The target is an aminotransferase class I/II-fold pyridoxal phosphate-dependent enzyme from Morganellaceae, possibly one domain of it.

Target sequence: MTGIVREWLEQGEAEKLEQKKRRDAKARQKIVSRIFADLPHIAHPGGYFLWIPLPENVRCDAVISRLRAANIAVSPAESYAVTRDIPQAIRVAVSTLPYDDLESALMTVRDTIFYLMDL

Starting minibinder sequence: NPHLARFEKISAKYDKLVDDVDFDDLDDTAKFLKDLDKLIDETDKALDDLENVENFTEEDRALLKAASAVYDEYIEAYHLKSLQYKFAANS

A model of the two together, with the target as the first chain:
């Protein structure tokens, strides 16, 4: 580690970490946009998550179960209450993995949904 | 503090958007989402400007923390209402 890196960490890391967070979110959302180009999804460039409305023939619990077996944890969106309808959707956090691992995990999510759509 | 005043104006815009919208109206919801997206962008720019001040103070740090939390809240609102809009538009 160089003295320049140490100096930067000591002199203002809190505000630089906040700026890096928003830039990192935008970079991760570009990966999301590319991987999910052909699948409807709800994301914002500044967000650290992705919502995927599921087709009518795809059950949220089936998606979650298959992804959990692949060591990918996603959440049902039902807990965020659409009181008029109870839509099937999942929420995916995109904040923690290295970019290559994120890309691989997102491709698995996409491919799982496509597979279940075609059953 | 000019940064605080800027975030207070943003907050007032958000409150008005929420007060004026009828979420049972699809066109109104779409307009809300478009306006909220613009407000999120405005908040992002305000956060960038605060982060780049010279002689960053503890008051600036407290404001940055609070405004960053509000930014995250706006994004969460955008996602929740976008999900509701997509399902309502497809029904």
């Amino acid at each position: 580690m160089t003295g320049i890196v140490r100096e930067w960490l000591e002199q203002g890391e809190a505000e630089k970490l906040e700026q890096k967070k928003r830039r990192d979110a935008k970079a991760r959302q570009k990966i999301v946009s590319r991987i999910f180009a052909d699948l409807p999804h709800i994301a914002h460039p500044g967000g650290y998550f992705l919502w995927i409305p599921l087709p009518e023939n795809v059950r949220c619990d089936a998606v979650i179960s298959r992804l959990r077996a692949a060591n990918i944890a996603v959440s049902p969106a039902e807990s965020y209450a659409v009181t008029r309808d109870i839509p099937q959707a999942i929420r995916v956090a995109v904040s923690t993995l290295p970019y290559d691992d994120l890309e691989s995990a997102l491709m698995t999510v996409r491919d799982t949904i496509f597979y279940l759509m075609d059953l | 503090n000019p940064h605080l005043a800027r975030f207070e104006k943003i907050s007032a815009k958000y409150d008005k958007l929420v007060d004026d919208v009828d979420f049972d109206d699809l066109d109104d919801t779409a307009k809300f989402l478009k306006d909220l997206d613009k407000l999120i962008d405005e908040t992002d720019k305000a956060l960038d400007d605060l982060e780049n001040v010279e002689n960053f103070t503890e008051e600036d740090r407290a404001l940055l923390k609070a405004a960053s939390a509000v930014y995250d809240e706006y994004i969460e609102a955008y996602h929740l209402k976008s999900l509701q809009y997509k399902f309502a538009a497809n029904s």

All structures and binding effects described here are predicted by computation, not measured in the laboratory.

Step 1 makes the binder changes D48Y/H79I. D48 forms salt bridges with target R22 and R23, while H79 rests against target A43 and H44 and hydrogen-bonds to the H44 backbone. The predicted interaction matches that of the reference, the best design so far, so the starting sequence is retained. Y48 only grazes the target, but I79 packs against target I42, A43, H44 and W51, which may offset the lost polar contacts.

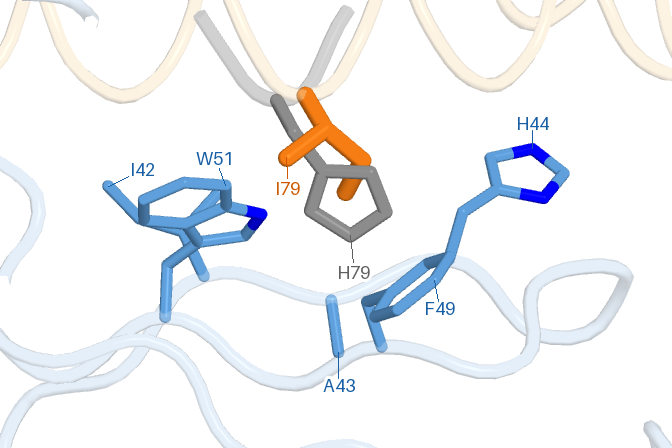
H79I beside target I42, A43, H44, F49 and W51, with the old side chain gray, the new one orange and target residues blue. Each close-up shows one of several predicted models, with close polar atoms joined by dashes; only those that persist from model to model count as bonds in the text.

Step 2 introduces Y71R/L80Q. Y71 lies against target R22, and L80 against target W51 and Y80. The model suggests that the variant binds less tightly, and it is dropped. No reliable placement emerges. An arginine facing R22 could be repelled, and glutamine is a less hydrophobic partner for the aromatic rings, but the two effects cannot be separated.

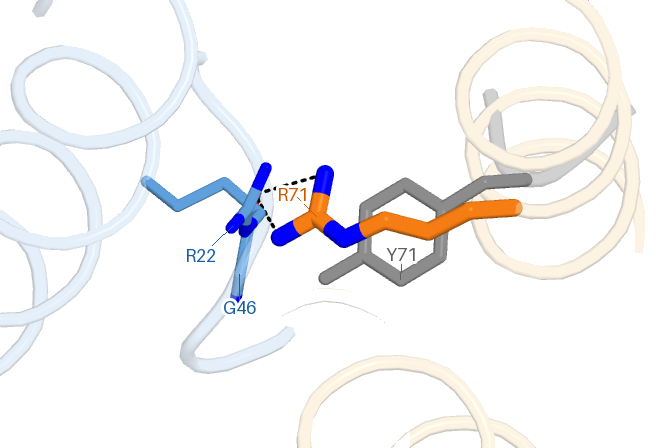
Y71R with target R22 and G46.

Step 3 tests I40V/L64I. I40 contacts target H44, and L64 contacts target E15 and E18. This binder underperforms the reference in predicted binding and is set aside. Its position on the target is uncertain. Although both changes are conservative, valine has less reach and isoleucine branches closer to the backbone, so either could disturb a close fit.

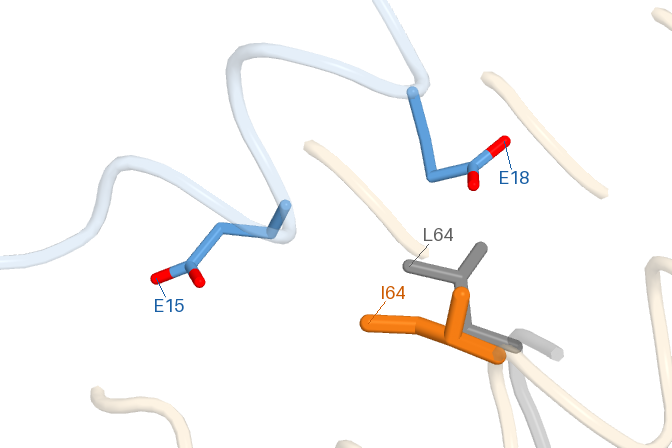
L64I near target E15 and E18, with the variant overlaid on the earlier design's pose.

Step 4 combines H79D/S82F. H79 engages target A43 and H44, and S82 touches target I42. Predicted binding improves greatly, and the variant becomes the reference. D79 keeps the hydrogen bond to the target H44 backbone and now lies against I42 and W51, while F82 stays on I42. Binder L83 trades target W51 for P53, and binder E76 loses its salt bridge to target R91. A compact carboxylate may suit the backbone contact, though this step cannot apportion the gain.

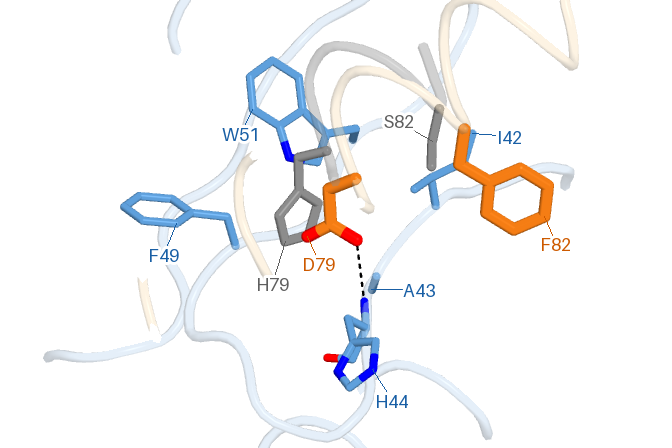
H79D and S82F with target I42, A43, H44, F49 and W51.

Step 5 tries D27K/L80K. D27 has no persistent contact with the target, whereas L80 leans on target W51. Binding drops sharply in the model, and neither change is kept. Neither lysine engages the target consistently, the binder shifts, and its D79 loses the bond to the target H44 backbone. Placing a charge where leucine met an aromatic ring is a plausible cause.

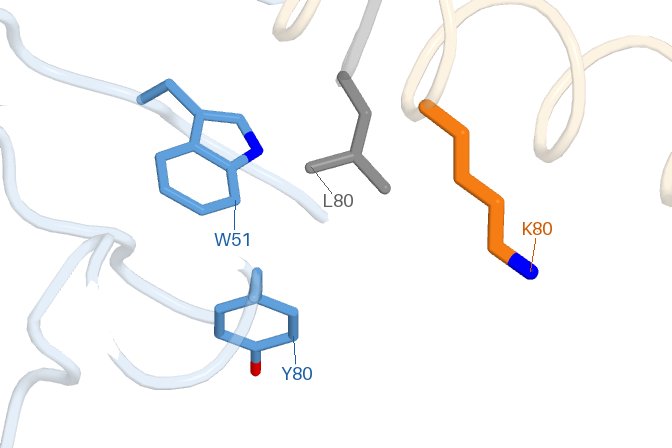
L80K with target W51 and Y80.

Step 6 makes D37L/D44Q. D37 hydrogen-bonds to target H44, and D44 pairs with target R22 and K26. The computed interaction is far weaker than that of the reference, which stands. The complex cannot be modelled with confidence. Leucine has no side-chain group for hydrogen bonding and glutamine has no charge, so either loss could contribute.

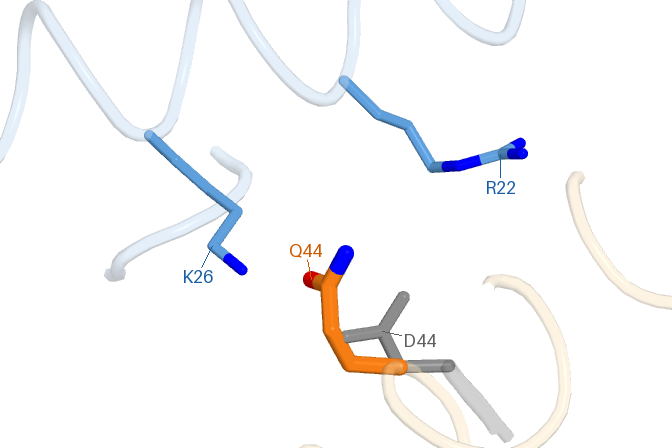
D44Q with target R22 and K26.

Step 7 introduces D37E/L47H/I75V. D37 bonds to target H44, L47 lies along target R22, and I75 covers target H44, G46 and G47. The variant is predicted to bind much less tightly and is discarded. Without a dependable binding geometry, the cause remains open. One candidate is the shorter valine: glycines offer no side chain, so the binder must reach their backbone.

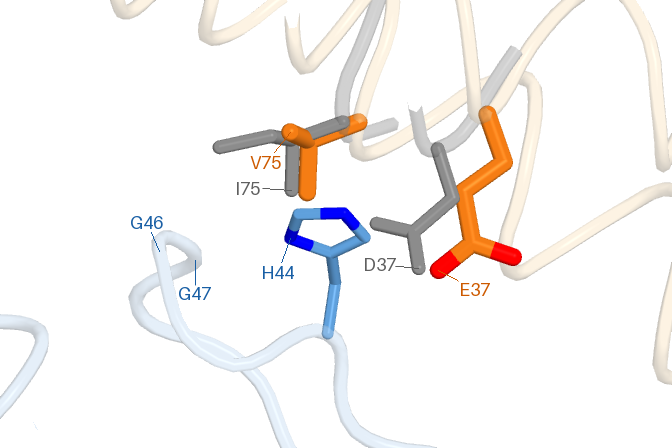
I75V and D37E with target H44, G46 and G47.

Step 8 tests R61K/D79Y. In the reference, R61 touches target Q11, and D79 contacts target I42, W51 and the H44 backbone. This binder falls far short of the reference in the predictions and is not retained. K61 still touches Q11, while Y79 packs against target F49 and W51 without the backbone hydrogen bond. The bulky ring is the likelier cause, since it alters the contacts more.

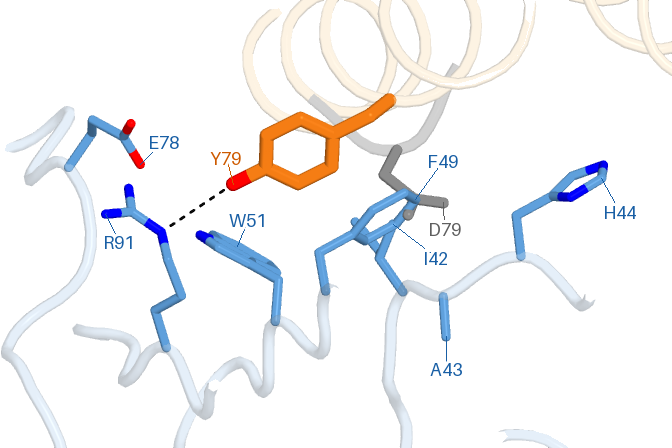
D79Y among target I42, A43, H44, F49, W51, E78 and R91.

Step 9 combines F82S/A89V. F82 rests on target I42, and binder A89 makes no lasting contact. Predicted binding improves, giving a new reference. The restored S82 still touches I42, V89 does not engage the target, and binder E51 gains contact with target E18. These contacts do little to explain the result. Phenylalanine is evidently dispensable, however, which points to D79 as the useful change in step 4.

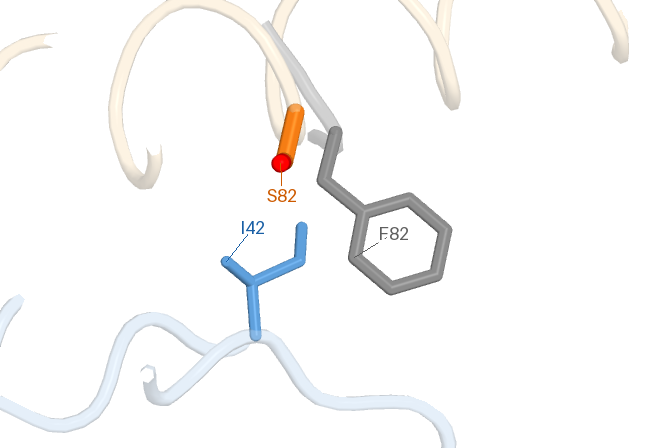
F82S beside target I42.

Step 10 tries D37Q/R61K. D37 hydrogen-bonds to target H44, and R61 now has no consistent partner. Modelled binding holds about steady, so the reference is unchanged. Q37 preserves the bond and also packs against H44, while K61 touches target A14. Position 37 thus seems not to need a charge, and the tolerance of K61 further implicates D79Y in step 8.

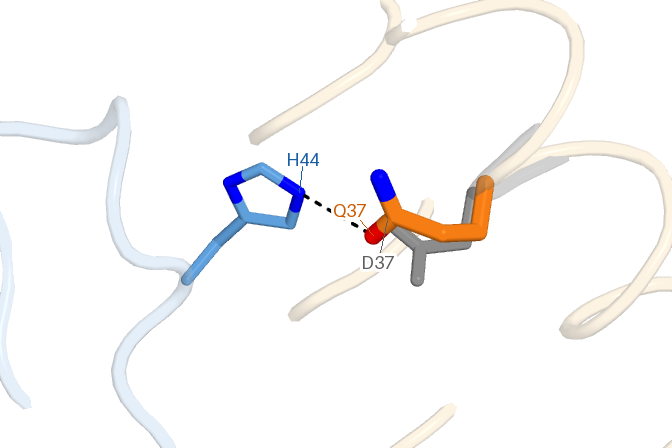
D37Q beside target H44.

Step 11 makes N52V/L83I. N52 hydrogen-bonds to target Q19, and L83 sits among target I42, P53 and A89. The predicted interaction is weaker than that of the reference, and the pair is dropped. V52 loses hold of Q19, while I83 exchanges target P53 for W51. Either the missing polar contact or the altered branching could be responsible.

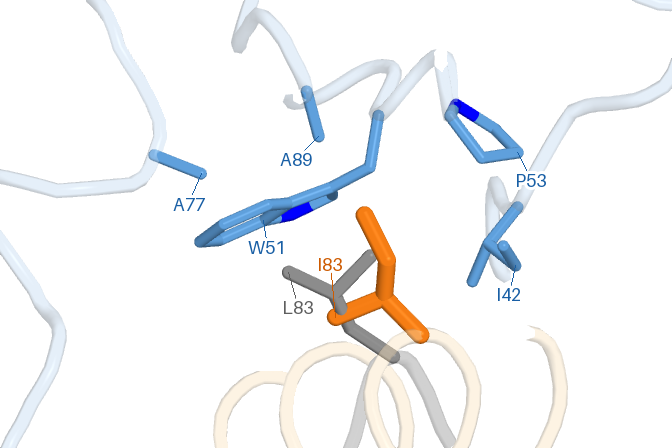
L83I with target I42, W51, P53, A77 and A89.

Step 12 introduces D44Y/Q84R. D44 forms salt bridges with target R22 and K26, and Q84 only brushes target Y80. The variant appears, in the model, to bind about as tightly and is not adopted. Y44 packs against both basic residues, R84 grazes target D85, and binder D48 loses its salt bridge to R22. A ring lying along these long side chains may compensate for the lost charge pairing.

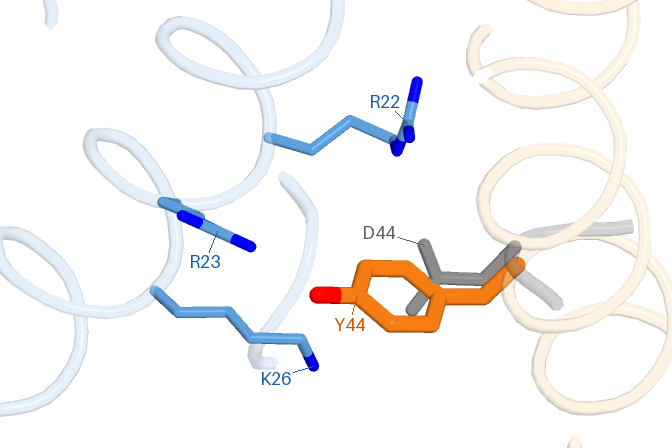
D44Y with target R22, R23 and K26.

Step 13 tests N52D/K86Y. N52 bonds to target Q19, and K86 lies against target I42 and P53. This binder outperforms the reference in predicted binding and replaces it. D52 makes only marginal contact with Q19, while Y86 packs against target P40 and P53. Binder L83 moves from target I42 and P53 to W51. Aromatic rings pack well on prolines, which makes Y86 a plausible, though unisolated, source of the gain.

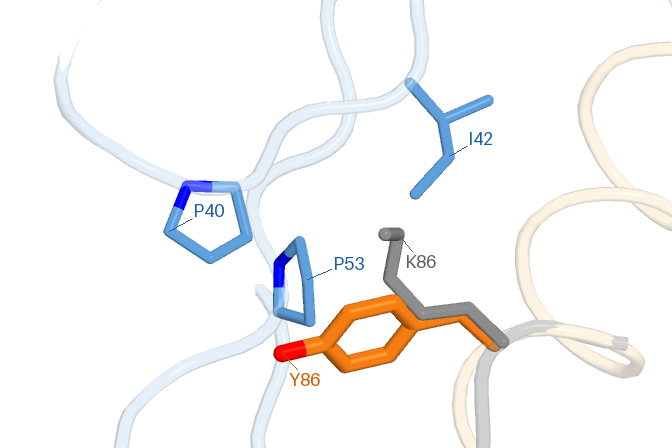
K86Y with target P40, I42 and P53.

Step 14 combines Y71W/Y78N/D79L. Y71 contacts target R22, Y78 contacts target H44, and D79 bonds to the H44 backbone beside target I42 and W51. Predicted binding deteriorates severely, and the changes are discarded. No trustworthy pose is obtained. Removing both a ring and a hydrogen-bonding group around H44 may be too costly, and the larger W71 may also fit poorly.

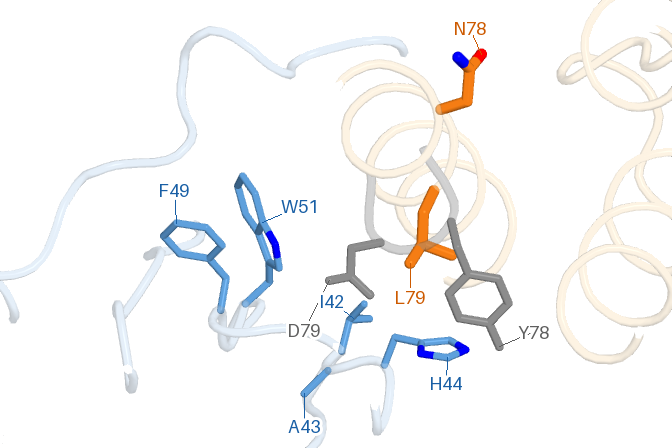
D79L and Y78N near target I42, A43, H44, F49 and W51, with the variant overlaid on the earlier design's pose.

Step 15 tries D44Q/V53Q/A77F. D44 pairs with target R22 and K26, whereas V53 and A77 have no stable contact with the target. Binding rises in the model, and all three changes are carried forward. Q44 hydrogen-bonds to K26, Q53 and F77 remain uninvolved, and binder L83 regains target P53. The contacts offer no clear explanation. Because D44Q is tolerated here, D37L becomes the stronger suspect in step 6.

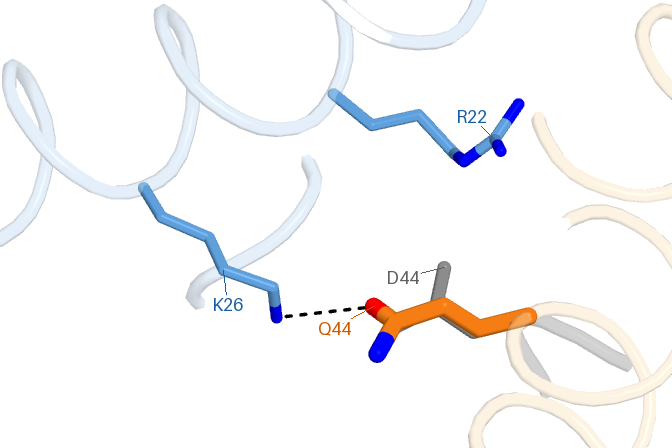
D44Q beside target R22 and K26.

Step 16 makes R61H/I75Q. R61 has only slight contact with target E10, and I75 packs against target H44 and G46. The computed interaction is much weaker, so the reference stands. The binder's placement is unreliable. Given the peripheral role of R61, the likelier problem is the polar glutamine, and together with step 7 this suggests that position 75 needs the size and nonpolar character of isoleucine.

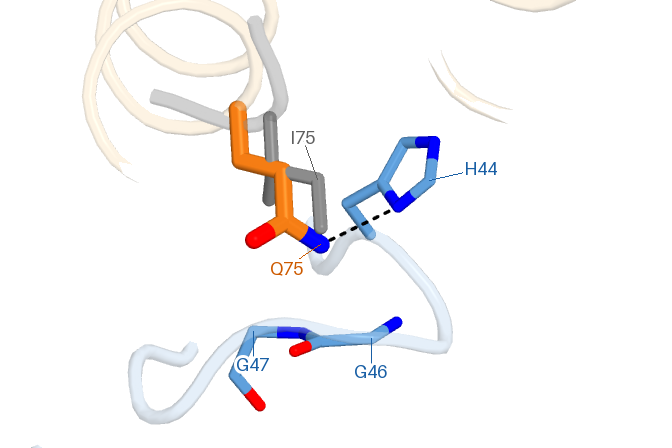
I75Q with target H44, G46 and G47.

Step 17 introduces D79Y/S82A. D79 contacts target I42, W51 and the H44 backbone, and S82 touches I42. The variant is expected to bind far less tightly and is set aside. Y79 spreads across target I42, A43, H44, G47, F49 and W51, bonding to the backbone of F49 instead of H44. A82 scarcely reaches I42, and binder L83 loses target P53 and A89. Despite its broad contact, tyrosine may be too large to let the helix seat properly.

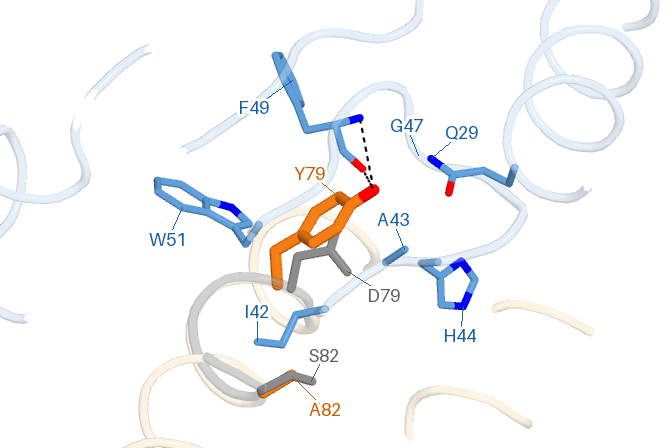
D79Y and S82A with target Q29, I42, A43, H44, G47, F49 and W51.

Step 18 tests D37N/Q44E/D72E. D37 and Q44 hydrogen-bond to target H44 and K26, respectively, and D72 has no regular partner. This binder roughly matches the reference in the predictions and does not replace it. N37 keeps the bond to H44, and E44 forms a salt bridge with K26. E72 pairs with target K21 but also approaches target E18, so attraction and repulsion may cancel.

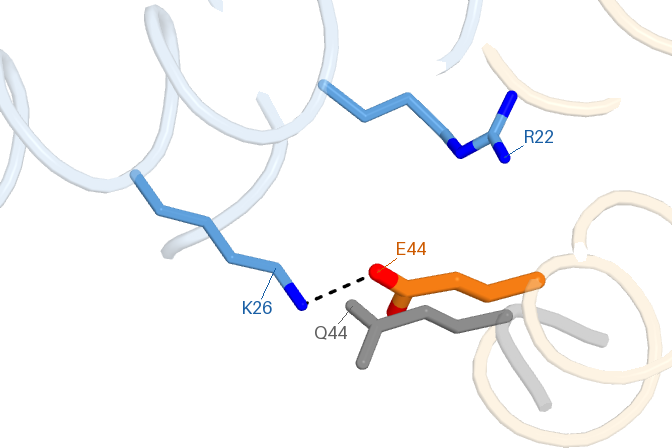
Q44E with target R22 and K26.

Step 19 combines Y71H/Q84N. Y71 lies against target R22, and Q84 grazes target Y80. Predicted binding deteriorates sharply, and the reference is kept. Neither new residue maintains contact, and the hydrogen bonds from binder Q44 to target K26 and from binder D52 to target Q19 disappear. Since position 84 accepted arginine in step 12, the loss of tyrosine packing on R22 is the more probable cause.

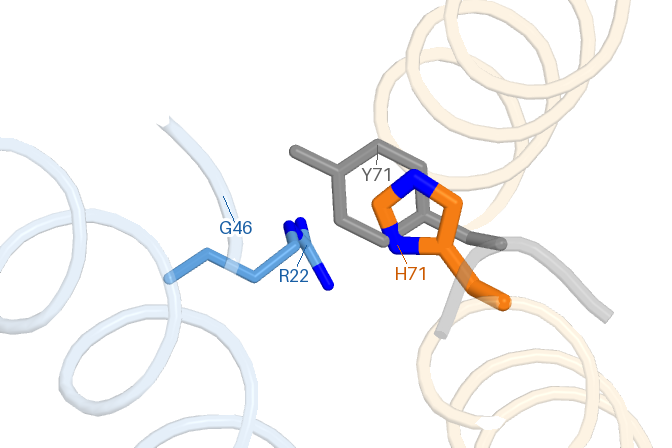
Y71H with target R22 and G46.

The best design is that of step 15, which carries D44Q/N52D/V53Q/A77F/H79D/K86Y/A89V. Its interface is modelled with confidence, and it is predicted to bind far better than the starting design.

Final sequence: NPHLARFEKISAKYDKLVDDVDFDDLDDTAKFLKDLDKLIDETQKALDDLEDQENFTEEDRALLKAASAVYDEYIEFYDLKSLQYYFAVNS

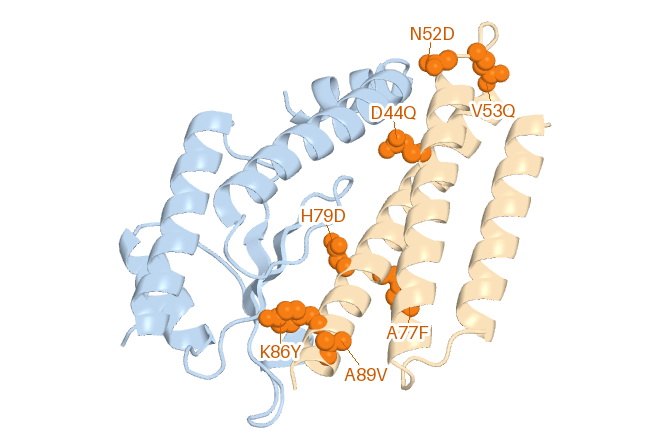
The final complex, with the target pale blue, the binder pale orange and side chains that differ from the start shown as orange spheres.

The predictions favor a binder whose second and third helices surround target H44, although every preference is inferred from changes made in combination. Aspartate is favored at binder position 79, bonding to the H44 backbone beside target I42 and W51. Position 37 suits a hydrogen-bonding aspartate, asparagine or glutamine, and binder I40, I75 and Y78 supply the packing. Nearby, the target surface around P40, P53 and A89 favors hydrophobic and aromatic partners, namely binder L83, Y86 and F87, while a small serine suffices at 82.

On the target's helix, R22 is met by packing from binder L47 and Y71 and by salt bridges from D48 and E51. Binder F56 and L64 rest on target E15, and a polar residue at 52 reaches target Q19. Position 44, facing target K26, accepts acidic, amide or aromatic side chains.

The predictions disfavor tyrosine at binder position 79, leucine at 37, a shorter or polar residue at 75, a polar or charged residue at 80, and each tested replacement of Y71.